Designing a nanobody against a Bacillus C1q-like domain

How can a binder cover exposed hydrophobic side chains without stranding the polar groups between them? That is the problem at this site on the C1q-like domain-containing protein of the Bacillus cereus group, where strands and loops mix leucine and valine with threonines and opposite charges. All structures and binding effects here are computed predictions, not measurements.

Target sequence: MNFRAEKNVAQSFTSPADIQVSYGSIIFNNGGGYSPVTNTFTAPINGIYLFSASIGFNPTLGTISTLRITIRKNLVSVASQTGTITTGGTPQLEITTIIDLLAGQTIDIQFSAAENGTLTVGSSNFFSGALLP

Starting nanobody: QVQLQESGGGLVQPGGSLRLSCTASESMSKILIMGWYRQISGKERELVARINLEGSPTDYSDSVKGRFTITRDNTKNTVYLQMNSLKRGDTAVYYCNAHGVLRYFTNTIWGQGTQVTVSS

The two are predicted to dock like this:
């Protein structure tokens, strides 16, 4: 049981908000747990899973912005990473955690920023997971 | 298997209100996430709202925030979408969705859809 999805559509972000991140391009989806329509992984079987996600953000004004990427289990935050940018560049934020899941439980990715902007696309912007032995 | 049936769609004038209902064929007490998605003609299906098992809304799209309210009544096996201040851009087929069914794995469970048309 494992998957990788990559972001193929830019998402506009208007602060303040918490938005679900879309990852619409399926690279592989063994066991069928990931849905690119709901942007959500559903565990096919009970187990301990590794998850990793990455997102890039291009702020509209290019000023200092605090970013947050969150892993949600059943829509409840179970891990977060915060990053701060100054000016210039396109910041990238990543998160990895191990989560115990029962079959039918869900994992998705949420984003927040202090500034308006756009979540970027490309192969560096992914959501992946794997059942551990 | 859980089956979902939407109702409450129809024709309404701009500024009007509608309430959509979605009834599950089995107890919703094991369905972790209920939601509403919509498909505007010529576009991909998009998230409108999601609500967790405890009845707390967890997501609203920016385009509906402050105008639409999702609620969930597990005793009636029904999820609702109250749509206020409707705009022409809200015209779409609205789909009920269930995600995370504890007794067995499924990717998603979708209803058949209900048409909402906002027109003067």
């Amino acid at each position: 049981m494992n998957f990788r999805a990559e972001k193929n559509v830019a998402q506009s972000f208007t602060s303040p908000a918490d938005i679900q991140v879309s990852y619409g391009s399926i690279i592989f989806n063994n066991g069928g747990g990931y849905s690119p329509v709901t942007n959500t992984f559903t565990a096919p079987i009970n187990g301990i899973y590794l998850f990793s996600a990455s997102i890039g953000f291009n702020p509209t004004l290019g000023t200092i912005s605090t970013l947050r990427i969150t892993i949600r289990k059943n829509l409840v935050s179970v891990a977060s990473q915060t990053g701060t940018i100054t000016t210039g560049g396109t910041p990238q934020l990543e998160i990895t955690t191990i989560i115990d899941l029962l079959a039918g439980q869900t994992i998705d990715i949420q984003f927040s920023a202090a500034e308006n902007g756009t979540l970027t696309v490309g192969s560096s912007n992914f959501f992946s997971g794997a059942l551990l032995p | 298997q859980v089956q979902l049936q939407e109702s409450g769609g129809g024709l309404v004038q701009p500024g009007g209100s509608l309430r959509l209902s979605c009834t599950a064929s089995e107890s919703m007490s094991k369905i972790l996430i209920m939601g509403w998605y919509r498909q505007i003609s010529g576009k991909e299906r998009e998230l409108v709202a999601r609500i967790n098992l405890e009845g707390s809304p967890t997501d609203y799209s920016d385009s509906v925030k402050g105008r639409f309210t999702i609620t969930r009544d597990n005793t009636k096996n029904t999820v609702y979408l109250q749509m206020n201040s409707l705009k022409r851009g809200d015209t779409a087929v609205y789909y009920c969705n269930a995600h995370g069914v504890l007794r067995y794995f499924t990717n998603t469970i979708w209803g058949q859809g209900t048409q909402v048309t906002v027109s003067s």

Numbering runs sequentially along each chain, without an antibody scheme. Substitutions are always in the binder, and each round modifies the parent, the best design so far.

Problem 1. What's the likely effect of L32I with Y104H?

Solution. Likely a gain in binding, and this becomes the parent. In CDR1, L32 rests against target Q105, while I32 also reaches N74. In CDR3, Y104 has no stable contact, but H104 forms a backbone-to-backbone hydrogen bond with target A103. Binder N52 also meets target L75, while binder R45 leaves target V37. Either substitution could be responsible.

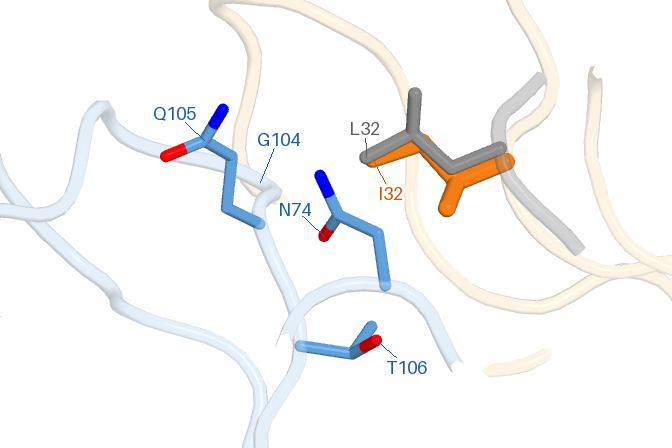
L32I near target N74, G104 and Q105, with the old side chain gray, the new one orange and target residues blue. Only one of the repeated predictions is pictured each time, with dashes for its possible hydrogen bonds; the text follows the consensus of the predictions, so the two can differ.

Problem 2. Should I expect D59Y with L102T to leave binding intact, or change it?

Solution. Expect a large change for the worse, with no reliable pose. D59 in CDR2 forms a salt bridge with target R72, which neutral tyrosine cannot replace. L102 in CDR3 only grazes target A103, so the lost charge is the likelier cause.

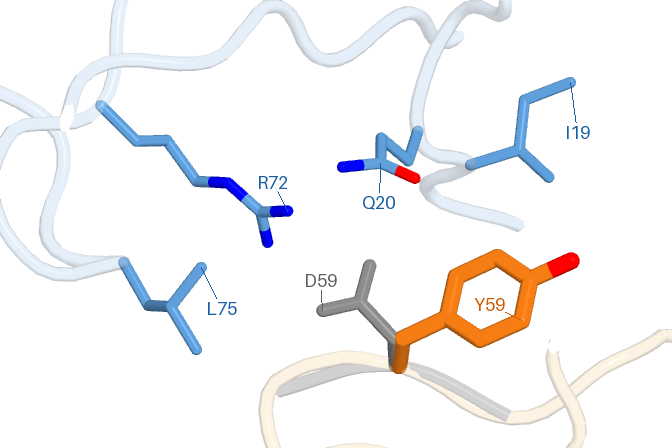
D59Y overlaid on the parent's pose, near target R72 and L75.

Problem 3. Does G100D with F105P disrupt association with the target?

Solution. Yes, severely in the prediction, which settles on no pose. In CDR3, G100 skims target T42, G104 and T106, and F105 lies against target G33, T42 and P44. Aspartate may force a charge into a tight space, while proline removes the aromatic ring and constrains the backbone.

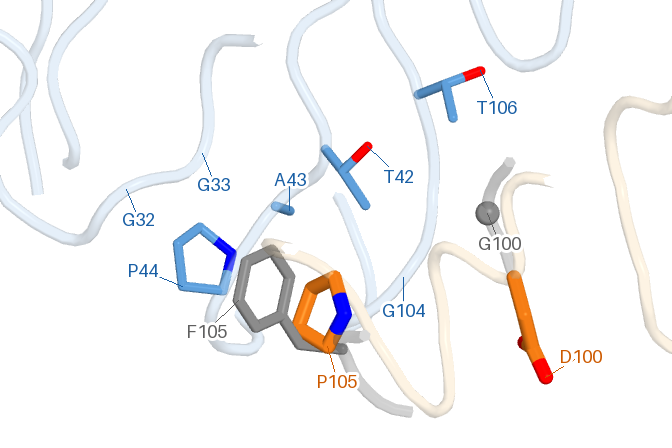
F105P and G100D overlaid on the parent's pose, near target T42, P44 and G104.

Problem 4. Is the G100N, F105Y variant worth pursuing for binding?

Solution. No, it is predicted to bind far worse, with no dependable placement. Tyrosine keeps the ring that meets target P44, and asparagine is uncharged. Suspicion falls on adding any side chain at binder position 100, though the tyrosine hydroxyl could also interfere.

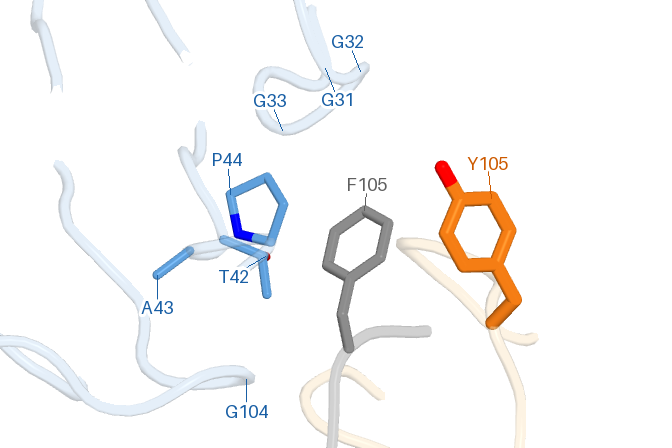
F105Y overlaid on the parent's pose, near target G33, T42 and P44.

Problem 5. What's the likely effect of T58D with F105Q?

Solution. Likely a large loss in binding, and the pose is uncertain. T58 in CDR2 touches target L75 and has a hydrogen bond to R72 involving the backbone. Aspartate suits a leucine neighbour poorly, and glutamine gives up the binder's aromatic contact with target P44. Either change might matter.

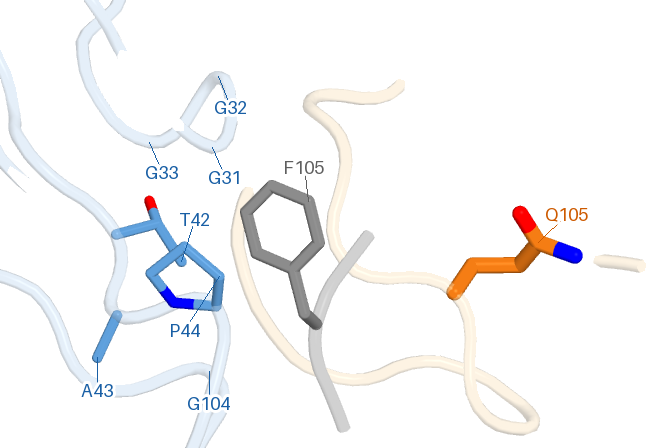
F105Q overlaid on the parent's pose, near target G33, T42 and P44.

Problem 6. Should I expect D59R with G100S to preserve binding, or change it?

Solution. Expect much weaker binding, with no credible complex. Arginine puts a positive charge where aspartate paired with target R72, inviting repulsion. Serine adds bulk where glycine approaches target T42, so both are suspect.

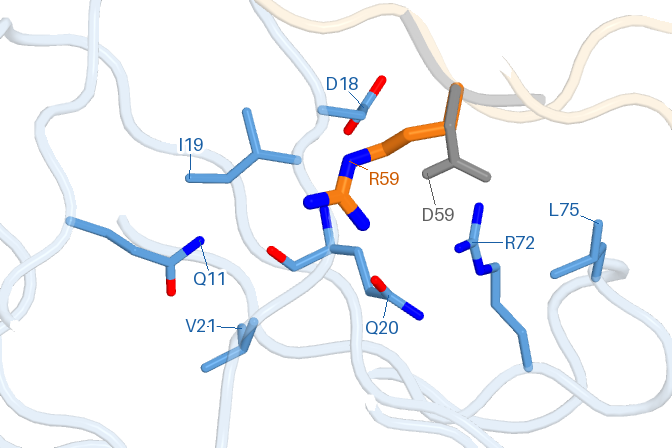
D59R overlaid on the parent's pose, near target Q20, R72 and L75.

Problem 7. Does I32V with I33M disrupt association?

Solution. Yes, the prediction is far worse and the pose unresolved. In CDR1, I32 contacts target N74 and Q105, and I33 contacts target L75 and T106. Both replacements remain hydrophobic, so shape may matter: flexible methionine could fit less snugly than branched isoleucine.

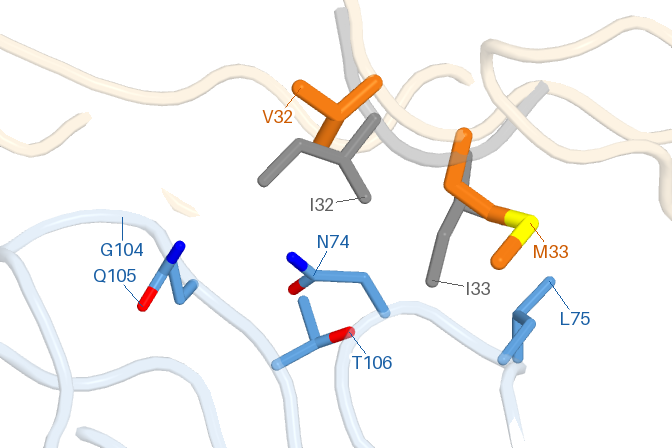
I32V and I33M overlaid on the parent's pose, near target N74, L75, Q105 and T106.

Problem 8. Is the I32P, V101D variant worth pursuing?

Solution. No, its predicted binding is far poorer, with no trustworthy pose. In the parent, the backbone of CDR3's V101 hydrogen-bonds to that of target G104. Aspartate could keep that bond but is costly to strip of water, and proline may reshape CDR1 beside target N74 and Q105.

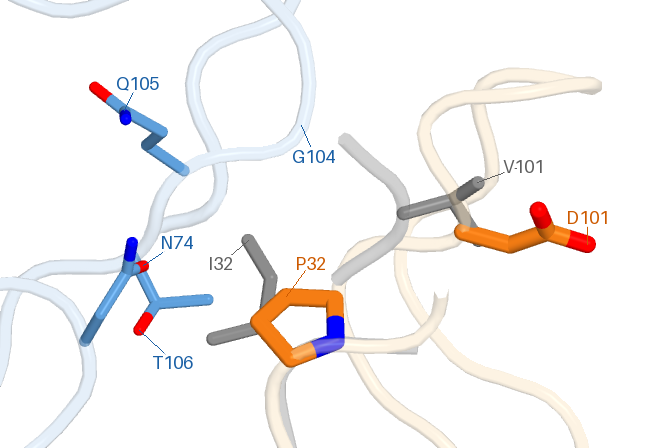
I32P and V101D, with target N74, G104 and Q105.

Problem 9. What's the likely effect of H99Y with G100T?

Solution. Likely a steep loss in binding, leaving the placement in doubt. H99 in CDR3 hydrogen-bonds to target T38 and T42 and rests on T40. The larger tyrosine probably cannot reproduce that geometry, and threonine may crowd the glycine's space next door.

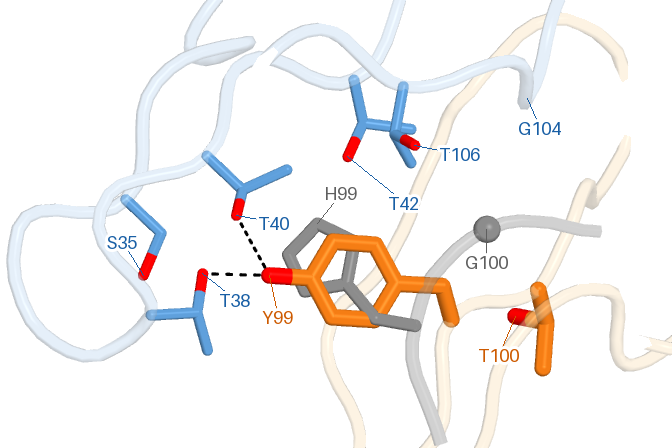
H99Y and G100T, with target T38, T40 and T42.

Problem 10. Should I expect I33F with L102I to leave binding intact, or change it?

Solution. Expect a sharp decline, with no convincing pose. A phenyl ring may be too broad for isoleucine's place against target L75 and T106. Binder L102 scarcely meets target A103, making its replacement the less obvious cause.

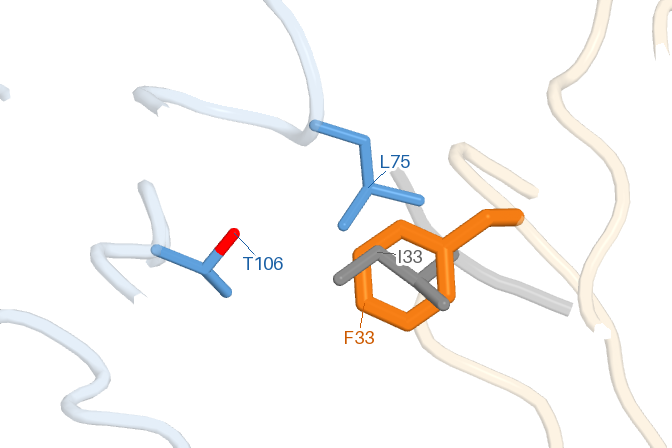
I33F beside target L75 and T106.

Problem 11. Does P57Y with T106A disrupt association?

Solution. No, association is predicted to improve, and this is the new parent. P57 in CDR2 makes no lasting contact, whereas Y57 lies on target L75 and V76. Binder position 106, in CDR3, has no stable contact before or after. Covering the hydrophobic pair plausibly explains the gain, although binder T58 loses its contacts and binder R50 loses a hydrogen bond to the backbone of target T38.

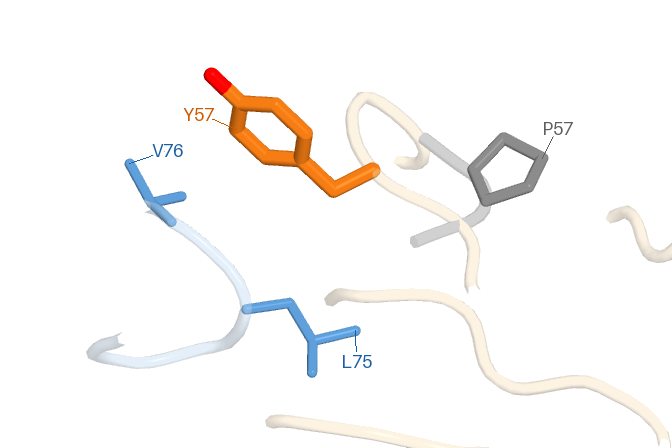
P57Y beside target L75 and V76, with the old binder overlaid on the new pose.

Problem 12. Is the I32G, N107E variant worth pursuing?

Solution. Not for binding, which is predicted to stay about the same, so the parent stands. G32 gives up target N74 and Q105 and only brushes G104, but binder I31 picks up N74 and G104, perhaps compensating. In CDR3, N107 grazes target T42, whereas E107 rests on G33. The isoleucine at 32 seems dispensable in this combination.

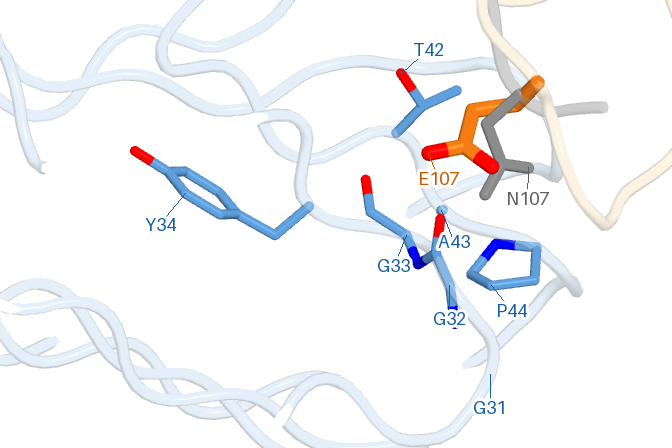
N107E near target G33, T42 and P44.

Problem 13. What's the likely effect of D59S with G100A?

Solution. Likely a major loss in binding, with no firm pose. Serine would relieve the binder's like-charge approach to target D108, but forfeits the salt bridge with R72. Even alanine's methyl group may be too much near target T42 and G104. The effects cannot be separated.

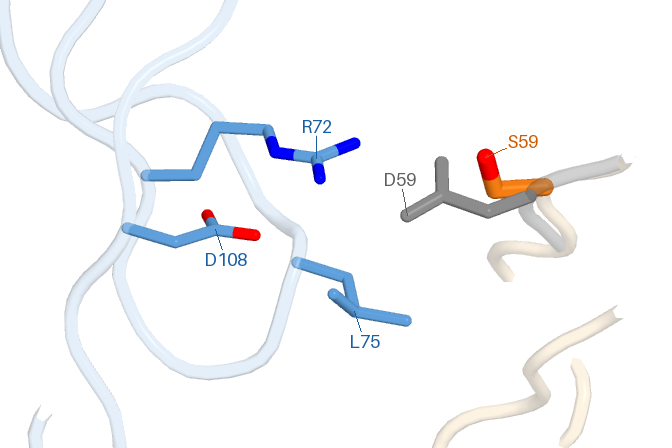
D59S overlaid on the parent's pose, near target R72, L75 and D108.

Problem 14. Should I expect I33D with R50N to preserve binding, or change it?

Solution. Expect far weaker binding and no reliable complex. R50 in CDR2, though close to target R72, forms a salt bridge with D108, hydrogen-bonds to T40 and leans on L75. Asparagine lacks its charge and reach. Aspartate at binder position 33 also puts a charge against target L75.

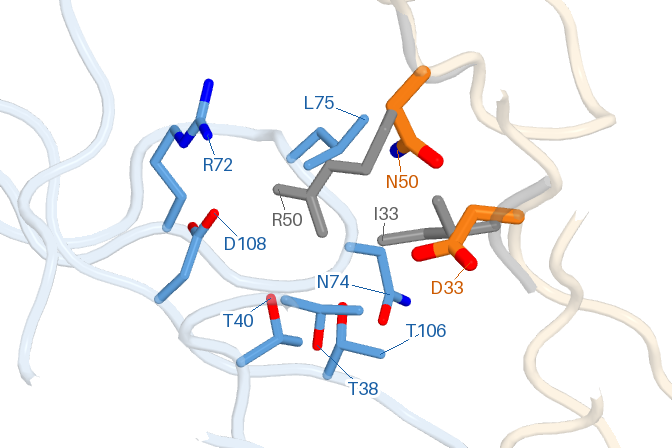
R50N and I33D overlaid on the parent's pose, near target T40, L75 and D108.

Problem 15. Does F105S with T108E disrupt association?

Solution. No, the predicted association is stronger, and this becomes the parent. F105 has by now lost its stable target contacts, and serine makes none. In CDR3, T108 also has none, but the longer E108 hydrogen-bonds to target S35. That bond may explain the gain, though removing an idle hydrophobic ring could contribute.

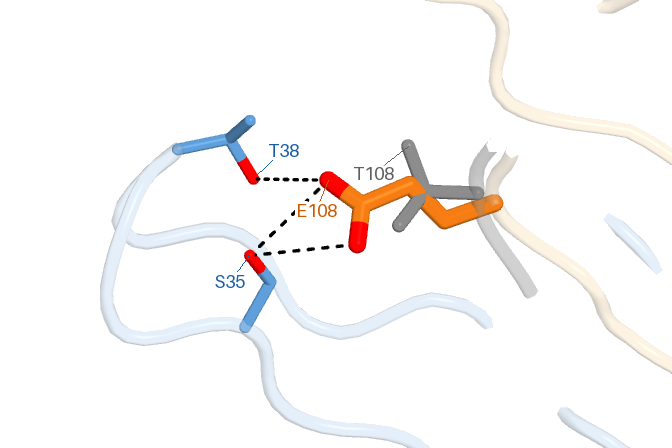
T108E near target S35 and T38.

Problem 16. Is the H99M, H104G variant worth pursuing?

Solution. No, it is predicted to bind worse. Methionine keeps histidine's packing against target T38, T40 and T106 but loses the hydrogen bonds to T38 and T42. Binder position 104 now has no lasting contact as either residue. A new contact from binder A106 to target P44 evidently falls short of compensating.

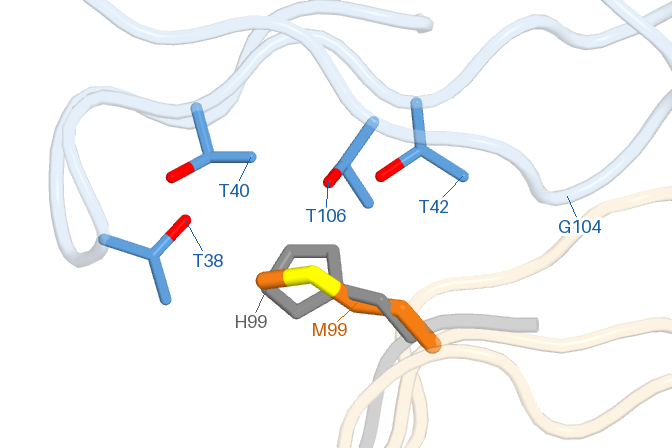
H99M among target T38, T40, T42 and T106.

Problem 17. What's the likely effect of H99M with V101F?

Solution. Likely a loss in binding. M99 again covers the target threonines without hydrogen-bonding to them. Binder V101 now rests on target A103, and phenylalanine simply keeps that contact.

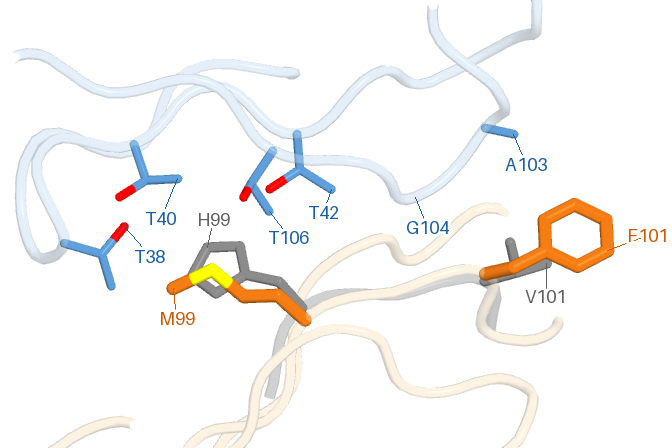
H99M and V101F, with target T38, T42 and A103.

Problem 18. Should I expect V101F with H104G to leave binding intact, or change it?

Solution. Expect it to stay about the same, so the parent is kept. F101 retains target A103, and binder G104 makes no stable contact. Binder Y57 trades target V76 for hydrogen bonds to R72 and Q110. Since these substitutions are tolerated together, H99M and its missing hydrogen bonds probably account for the previous two losses.

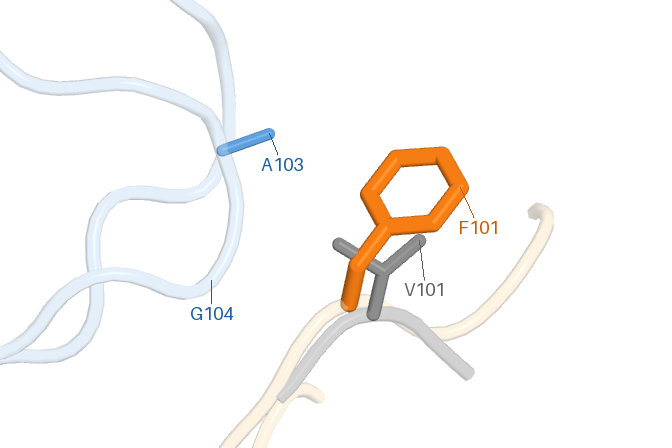
V101F beside target A103 and G104.

The best design comes from round 15 and carries L32I, Y104H, P57Y, T106A, F105S and T108E. It is predicted to bind far better than the start, with a confidently modelled interface.

Final nanobody: QVQLQESGGGLVQPGGSLRLSCTASESMSKIIIMGWYRQISGKERELVARINLEGSYTDYSDSVKGRFTITRDNTKNTVYLQMNSLKRGDTAVYYCNAHGVLRHSANEIWGQGTQVTVSS

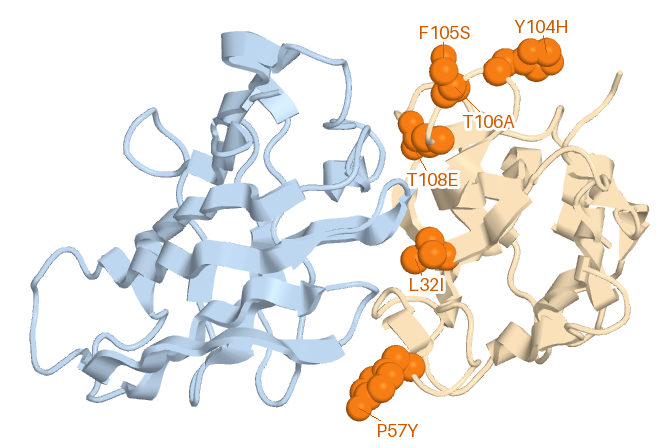
The final complex, with the target pale blue, the binder pale orange and side chains that differ from the start as orange spheres.

The predictions favor a binder that matches each part of this mixed surface. The best-supported preference is histidine at 99, hydrogen-bonding to target T38 and T42, where packing alone seems insufficient. The target's charges are met by binder D59 opposite R72 and binder R50 opposite D108. Target L75 suits hydrophobic cover from binder I33 and Y57, the latter also reaching V76. Framework Y37, R45 and W110 cover the target's V37 and T38 loop, and binder E108 offers an acceptor to target S35.

Binder positions 32, 101, 104 and 105 accept change in some combinations. The predictions argue against removing either salt bridge, reshaping or charging I33, or adding a side chain at G100, though each of these was tried only alongside another substitution.